A binder for this site on an FCD domain-containing protein from Rhodobacterales faces a mixed chemical problem. Greasy side chains lie among charged groups and exposed loop backbone, and covering the first must not leave the others stripped of water without a partner.

The target's sequence is: MTDTAQTEQRPVPVHEQVHAELREMILLGHLAPGQPVTLQGLVELLGAGMTPVRESVRRLIAEGALEFQGNRRVCVPVMDAARFAELEFARLALEPRLAEEACHAMNAADIEALKAIDLKLDQAIESGDAAAYMAQNYRFHFALYGASGAQILLPMAESLWLRYGPLSRVICGKYGTLNMTDRHEEALSALRAGDAKAVAQAIRDDICEGFQIVRSTMNWPAEIAAPALAGSAGAQVAADEVN

The starting design, a 68-residue minibinder, is: MKEFIEKKLKEQQEKKIETKKDFDEAFNELVESGIWNAEKKKDLDDEEMEVLDKLANLMISYYKKVNQ

In silico complex, binder last:
Amino acid sequence: MTDTAQTEQRPVPVHEQVHAELREMILLGHLAPGQPVTLQGLVELLGAGMTPVRESVRRLIAEGALEFQGNRRVCVPVMDAARFAELEFARLALEPRLAEEACHAMNAADIEALKAIDLKLDQAIESGDAAAYMAQNYRFHFALYGASGAQILLPMAESLWLRYGPLSRVICGKYGTLNMTDRHEEALSALRAGDAKAVAQAIRDDICEGFQIVRSTMNWPAEIAAPALAGSAGAQVAADEVN
Amino acid sequence: MKEFIEKKLKEQQEKKIETKKDFDEAFNELVESGIWNAEKKKDLDDEEMEVLDKLANLMISYYKKVNQ
């Protein structure tokens, strides 16, 4: 165990650092859907106190990215075909618009930075590196969407990816990355041409193709009963169980 | 799911996840185990759940290792 001291001043409070790390683990598919994780395990492995871990878990449960399993455990929710179709509808409602708006705001340097991400994605595809593919695909999309300046739609899209990522990783980890058309290059060509509608269409096509691959290859579980619609009752149960 | 748990117990709980290949194999085996079926998990006792806990810890530890 190295004890090399590293003093690093960060403007981000500890509870936000813990939340960002846990969110990233979920987003990039490091936890399989349905896989139980104990709160104490998270505390030990993240090197953080129970309070910031519980806070982050509560936020993620409220967002639908985690669900409570009882006995101080959580998991990434399992998704059925009906919920996957809802996710597709939501992503198609938001993300092409974000891309369209981004096109109006991006300059040449922004477009070249996006191209650099796409080159790393191409490398991940060529090497069959599912983890790198997941990371670079997320970065490409949100570097693009971030240029939109959207303050309401962007966090909503982030939340949708939190649910999509784990399922996408299951497919990529088992079946590889080589079945996708290069819609990112179409988006880049449209950005260079200043054609905002073509950018939006490339993103729409990218989403549709990704969802079609997952839909056609998944062995979907039986439809999951909807939780009670009593608001935040699940979040309250999770908050009380630790004590 | 029970068959997966028994396999992991026989493999010794000291199995390490050190490489991308180790992680991918553990991930794929877990997915194939029926972990997606919430009802199968509800039948697991405390000792069986502990096997799943240790696996999660190994996978999270790997994540920390590669992301520093």
């Amino acid at each position: 165990m190295t004890d090399t001291a590293q003093t690093e001043q960060r403007p981000v409070p500890v509870h936000e650092q813990v939340h960002a790390e846990l969110r990233e683990m979920i987003l990039l598919g490091h936890l399989a859907p349905g896989q139980p994780v104990t709160l104490q395990g998270l505390v030990e492995l993240l090197g953080a106190g129970m309070t910031p871990v519980r806070e982050s878990v509560r936020r993620l449960i409220a967002e639908g990215a985690l669900e409570f399993q009882g006995n101080r455990r959580v998991c990434v929710p399992v998704m059925d075909a009906a919920r996957f179709a809802e996710l597709e509808f939501a992503r198609l409602a938001l993300e092409p618009r974000l891309a369209e708006e981004a096109c109006h705001a991006m300059n040449a340097a922004d477009i070249e930075a996006l191209k650099a991400i796409d080159l790393k994605l191409d490398q991940a595809i060529e090497s069959g590196d599912a983890a790198a593919y997941m990371a670079q695909n997320y970065r490409f999309h949100f570097a693009l969407y971030g240029a939109s300046g959207a303050q309401i739609l962007l966090p909503m899209a982030e939340s949708l990816w939190l649910r999509y990522g784990p399922l996408s990783r299951v497919i990529c980890g088992k079946y590889g990355t080589l079945n996708m058309t290069d819609r990112h290059e179409e988006a880049l060509s449209a950005l260079r041409a200043g054609d905002a509608k073509a950018v939006a269409q490339a993103i729409r096509d990218d989403i549709c193709e990704g969802f079609q691959i997952v839909r056609s290859t998944m062995n979907w579980p039986a439809e999951i009963a909807a939780p009670a619609l009593a608001g935040s009752a699940g979040a309250q149960v999770a908050a009380d169980e630790v004590n | 799911m029970k068959e997966f748990i028994e396999k992991k117990l026989k493999e010794q709980q000291e199995k390490k996840i050190e490489t991308k290949k180790d992680f991918d194999e553990a991930f794929n085996e877990l997915v194939e185990s029926g972990i997606w079926n919430a009802e199968k998990k509800k039948d697991l006792d405390d000792e069986e759940m502990e096997v799943l806990d240790k696996l999660a810890n190994l996978m999270i530890s790997y994540y920390k290792k590669v992301n520093q």

Every structure here, and every rise, fall or standstill in binding, is computed rather than measured. Each trial alters the best design so far, the incumbent, and is compared with it.

What does I35Y do to the starting design? It causes a large predicted loss. The binder's I35 sits in a loop against the target's Q35 and P36, and with tyrosine there the complex cannot be placed reliably. The ring may be too bulky, but no dependable structure shows why.

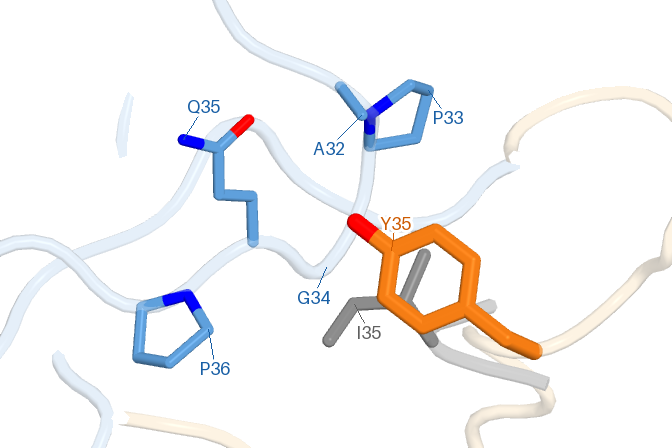
I35Y beside the target's P33, G34, Q35 and P36, with the old side chain gray, the new one orange and target residues blue. The close-ups each come from a single predicted structure, whose polar contacts are dashed; the discussion ignores those that don't recur across predictions.

How does N57D fare? Computed binding goes up sharply, making this the incumbent. In the binder's helix 4, N57 lies against the target's L45, whereas aspartate only grazes the target's T38. The whole pose shifts: binder N28 gains a hydrogen bond to target R169 and binder F27 reaches target L31, while other contacts lapse and binder D24 nears the like-charged target D129. The benefit probably comes from this reseating more than from the aspartate's own faint contact.

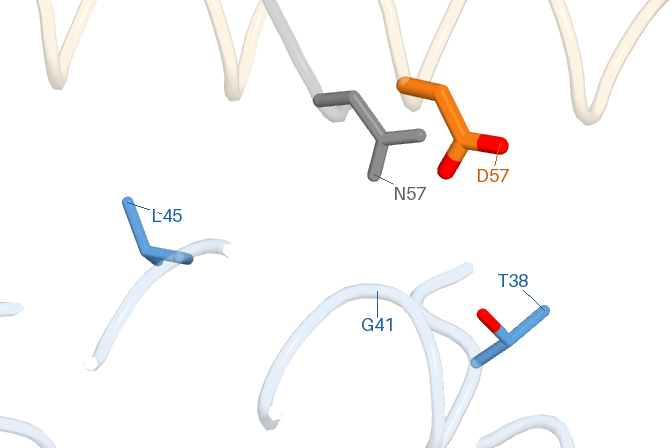
N57D with the target's T38, G41 and L45.

What follows from F27Y+K64F? The pair underperforms in silico. In helix 2, the tyrosine's hydroxyl adds a hydrogen bond to the backbone of target G29. In helix 4, phenylalanine trades the lysine's bond to the backbone of target E44 for broader packing on the target's E21, M25, L45 and L46. Both look reasonable locally, but binder N28 loses target R169 and binder V31 loses target V170, which may outweigh them.

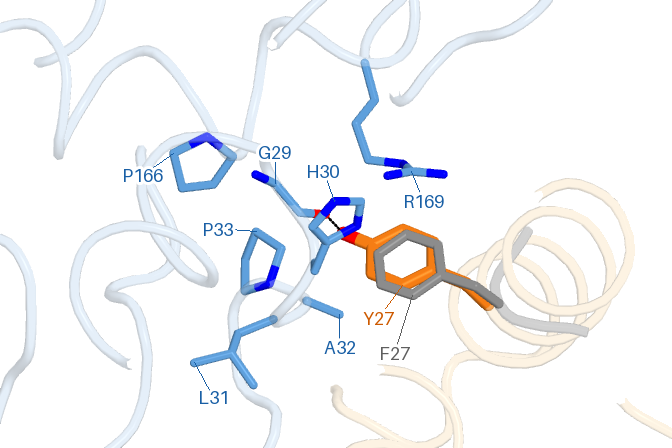
F27Y among the target's G29, H30, L31, A32 and R169.

And F27Y+K41Q? This brings a predicted gain, and both substitutions enter the incumbent. Y27 again bonds to the target's G29 backbone, with its ring on H30, A32 and R169. In helix 3, glutamine preserves the lysine's hydrogen bonds to the target's G34 backbone and Q69, without the charge. The added bond or the removed charge could be responsible, since neither substitution is tested alone.

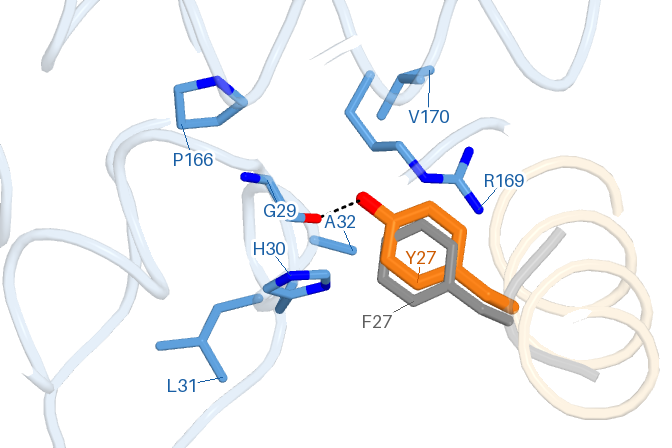
F27Y with the target's G29, H30, A32, R169 and V170.

What happens with L52K? Computed binding drops steeply. The binder's L52, in helix 4, rests on the target's P36, and the lysine variant yields no trustworthy pose. A proline ring offers nonpolar surface and nothing to balance a charge, so leucine is plausibly the better match.

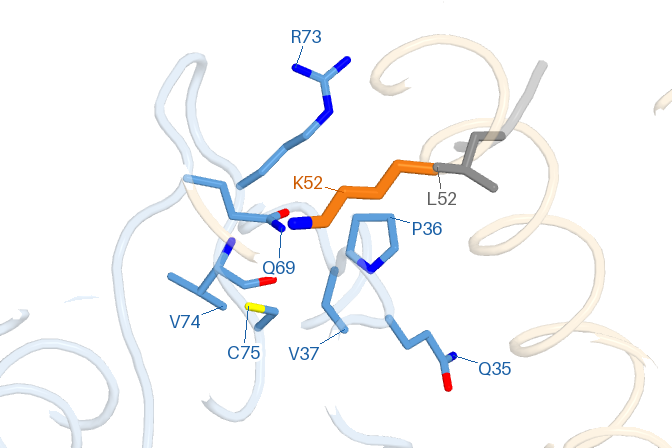
L52K, laid onto the earlier design's pose, near the target's Q35, P36 and R73.

Where does Y27H+Q41Y lead? It leads to a predicted loss. Histidine, shorter than tyrosine, keeps the target's A32 and R169 but gives up G29 and H30. Y41 retains the bond to the target's G34 backbone and leans on P36, but loses Q69. Binder N28 and V31 also lose their contacts, suggesting a loosened helix 2, though the cost cannot be divided between the substitutions.

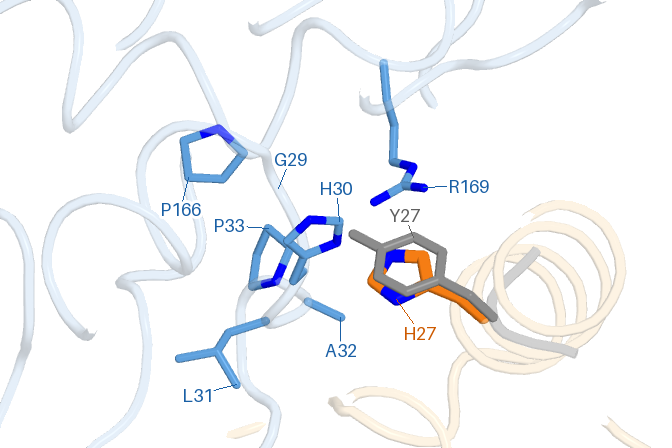
Y27H near the target's G29, H30, A32 and R169.

What about the charge reversal E32K? It underperforms by a wide margin in silico. The binder's E32, in helix 2, lies against the target's K174, while lysine finds no lasting partner. Nearby, binder N28 and V31 come away from the target's R169, V170 and G173. Repulsion between the lysines is a likely cause.

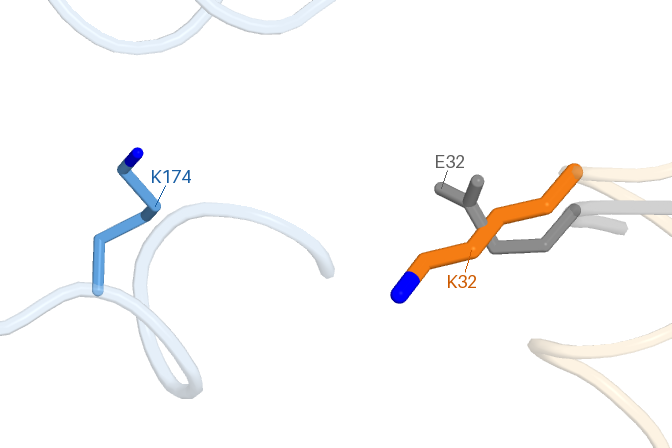
E32K and the target's K174.

What do the larger rings of Y27W+N28Y do? Computed binding goes down. W27 bonds to the backbone of target H30 instead of G29, and Y28 bonds to the backbone of target R169 and G173, with both rings touching V170. The asparagine's original bond to R169 is replaced, but the new interface looks well furnished, and the contacts do not readily explain the decline.

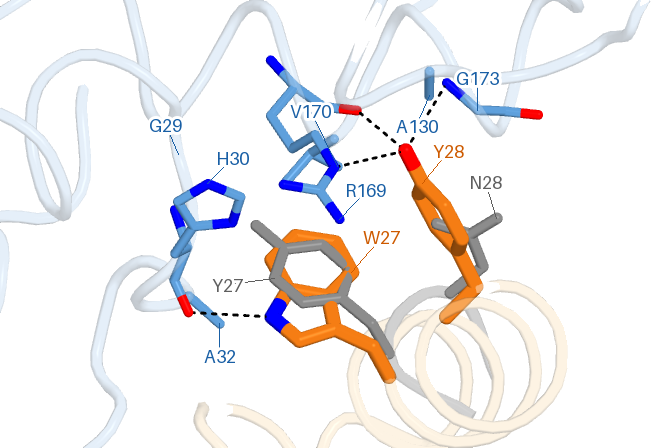
Y27W+N28Y with the target's G29, H30, R169, V170 and G173.

Does F23W+D53E make a difference? The prediction is essentially unchanged, so the incumbent stays. At position 23 in helix 2, either ring merely brushes the target's H30, and binder Y27 loses its packing there. In helix 4, glutamate keeps the aspartate's salt bridge to target R73 and also touches T38. Either acid appears able to serve that flexible arginine.

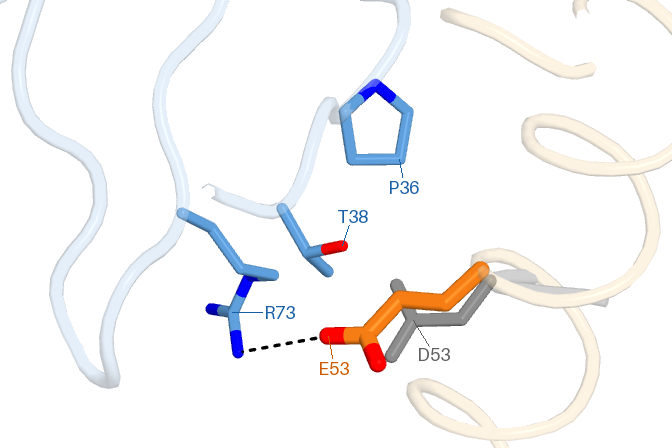
D53E beside the target's P36, T38 and R73.

How does Q41M turn out? The predicted loss is large. Methionine is about as long as glutamine, but lacks the amide that bonds to the target's G34 backbone and Q69, and it makes only glancing contact. Binder M49 also slips off target P36. Lysine, glutamine and tyrosine all bond to G34, so this position seems to need a hydrogen-bond donor.

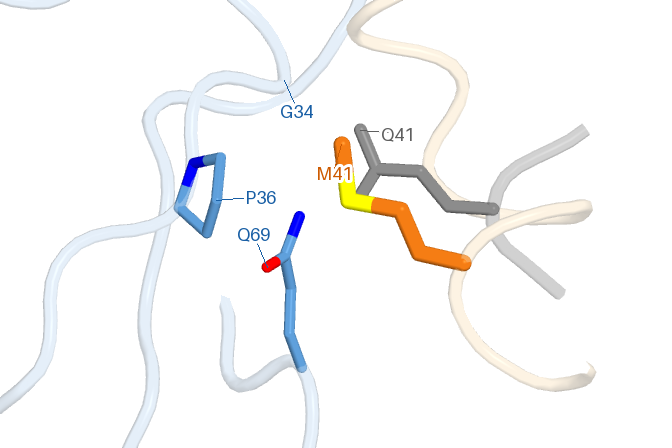
Q41M near the target's G34, P36 and Q69.

What is the effect of Y27L+Y63W? Computed binding falls a long way. Leucine still packs on the target's H30, A32 and R169, but has no hydroxyl for G29. In helix 4, tryptophan covers the same target residues as Y63, namely M25, H30 and L45. Elsewhere, binder N28, V31 and D53 lose packing, while binder D24 gains a bond to the backbone of target A131. Either the lost hydroxyl or the bulkier indole could be the cause.

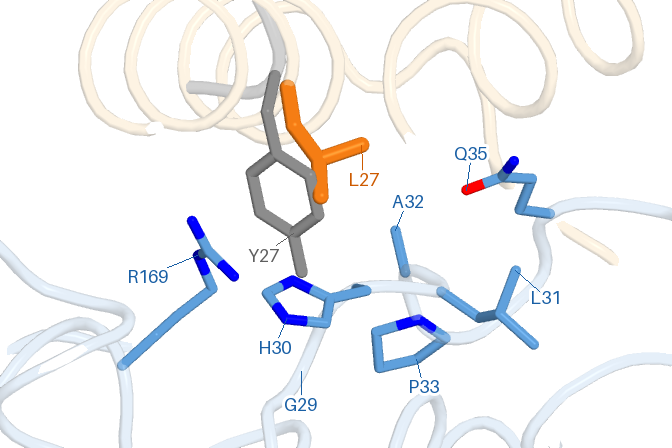
Y27L with the target's G29, H30, A32 and R169.

What comes of M49L+K64F, both in helix 4? The pair outperforms the incumbent in silico and replaces it. Leucine keeps the methionine's contact with target R73 but leaves P36. Phenylalanine again spreads over the target's E21, M25, L45 and L46, a largely nonpolar patch suited to a ring. Binder D57 now hydrogen-bonds to target T38 and binder I60 reaches target M25, although binder E32 leaves target K174. K64F has thus appeared in both a loss and a gain, so its context seems to matter; this time binder N28 keeps its bond to target R169.

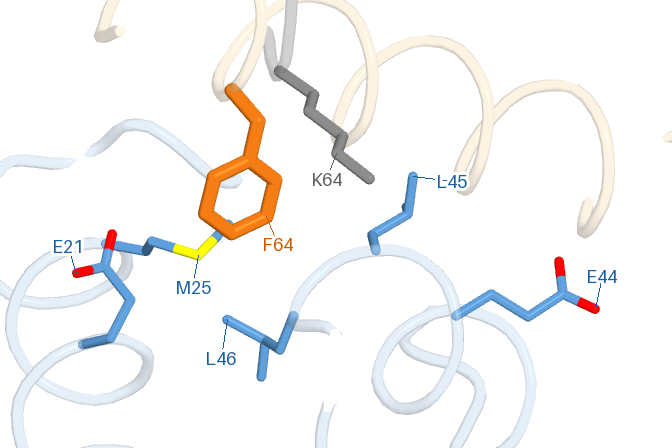
K64F with the target's E21, M25, E44, L45 and L46.

Next, what does L52F+D57E give? A large predicted loss. Phenylalanine sits on the target's P36 as leucine does. Glutamate, one carbon longer than aspartate, loses the bond to target T38 and brings its charge close to target E44. Binder N28 also loses target R169, despite a new salt bridge from binder K20 to target D129. Repulsion at position 57 is a plausible explanation, though the phenylalanine may contribute.

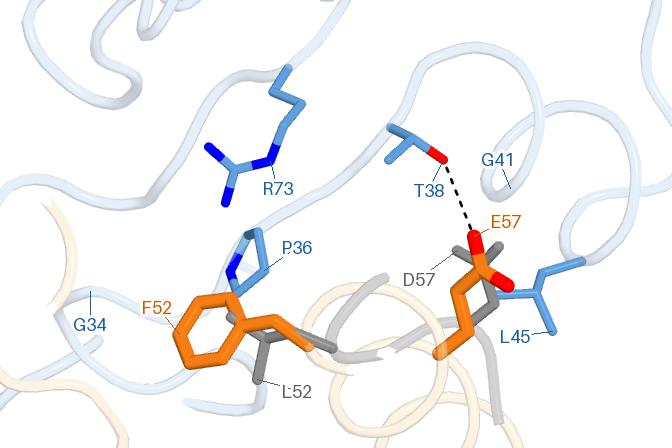
L52F+D57E with the target's P36, T38, G41, L45 and R73.

How does the design respond to A56Q? Computed binding goes down sharply. Alanine and glutamine at this helix 4 position both touch the target's P36, so the contacts leave the result unexplained. Perhaps the helix lies too close to the proline to accommodate a long polar side chain.

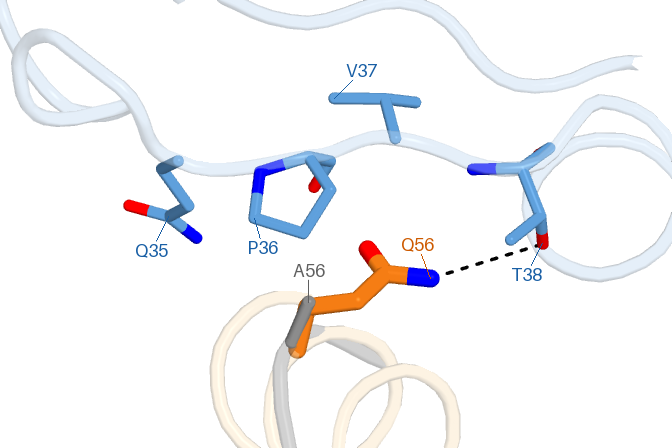
A56Q beside the target's Q35, P36, V37 and T38.

What of L52K+I60V? It underperforms the incumbent in silico. The lysine can be placed this time, but scarcely reaches the target's P36. Valine, a carbon smaller than isoleucine, holds the target's M25 and L45 and loses L31. Both thin the nonpolar packing of helix 4, and since L52K does badly alone on an earlier incumbent, the valine's share is uncertain.

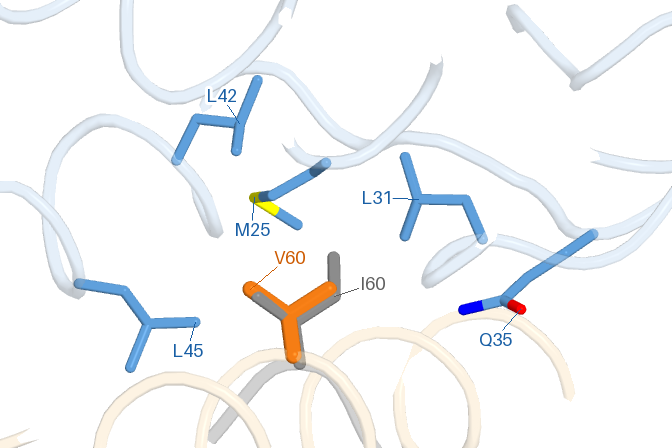
I60V among the target's M25, L31, L42 and L45.

What does F64I change? Computed binding holds about level, and phenylalanine stays. Isoleucine keeps only L45 of the target residues under the ring, releasing E21, M25 and L46. Those extra contacts apparently add little, a reminder that touching more residues need not strengthen predicted binding.

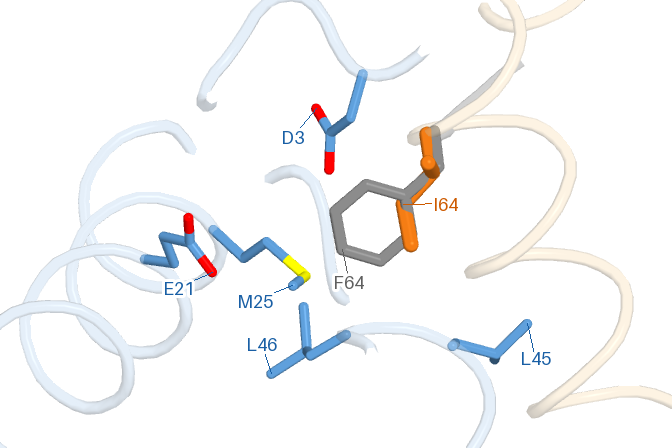
F64I with the target's E21, M25, L45 and L46.

And D57Y? The variant underperforms heavily in silico. Tyrosine packs on the target's G41 and L45 and bonds to E44, but abandons T38, and distant binder N28 loses target R169. Asparagine, glutamate and tyrosine here all lie against target L45 in designs lacking that R169 bond, which suggests that position 57 influences how the whole binder sits.

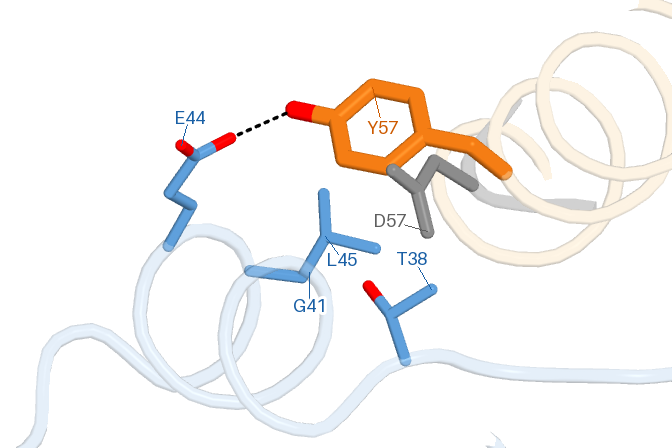
D57Y with the target's T38, G41, E44 and L45.

What does S61L do? The computed effect is neutral, and serine is retained. Both side chains touch the target's L45 from helix 4, and leucine finds no additional partner, so its extra nonpolar surface probably goes largely unused.

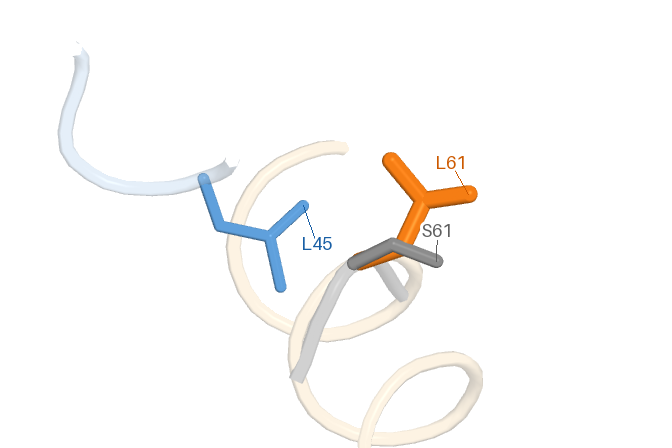
S61L beside the target's L45.

The best design overall carries F27Y+K41Q+M49L+N57D+K64F. It far outperforms the start in silico, and its interface is predicted with confidence.

Its sequence is: MKEFIEKKLKEQQEKKIETKKDFDEAYNELVESGIWNAEKQKDLDDEELEVLDKLADLMISYYFKVNQ

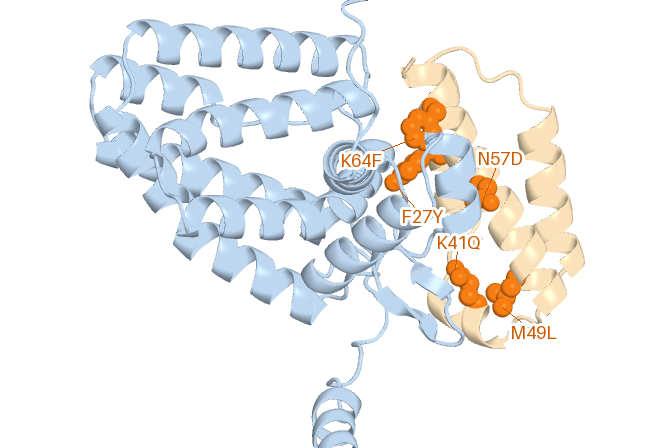
The final complex, with the target pale blue, the binder pale orange and side chains that differ from the start as orange spheres.

What, then, does this target want from a binder? Along helix 4, the predictions favor aspartate at 57 by the target's T38, the clearest single gain, and an acid at 53 for the target's R73. They favor leucine at 52 and a small alanine at 56 over the target's P36, with I60, Y63 and a nonpolar residue at 64 covering the patch around the target's M25 and L45. Extra bulk at 61 makes little difference.

Elsewhere, the predictions favor a donor such as glutamine at 41 for the target's G34 backbone and, on evidence from paired substitutions only, tyrosine at 27 for its G29 backbone. Binder D24 and N28 engage the target's R169 while binder V31 rests on its V170, and losing the N28 bond repeatedly accompanies weaker predicted binding. The substitutions to avoid, by these predictions, are lysine at 32 or 52, tyrosine at 35, methionine at 41, glutamine at 56 and the longer side chains tried at 57.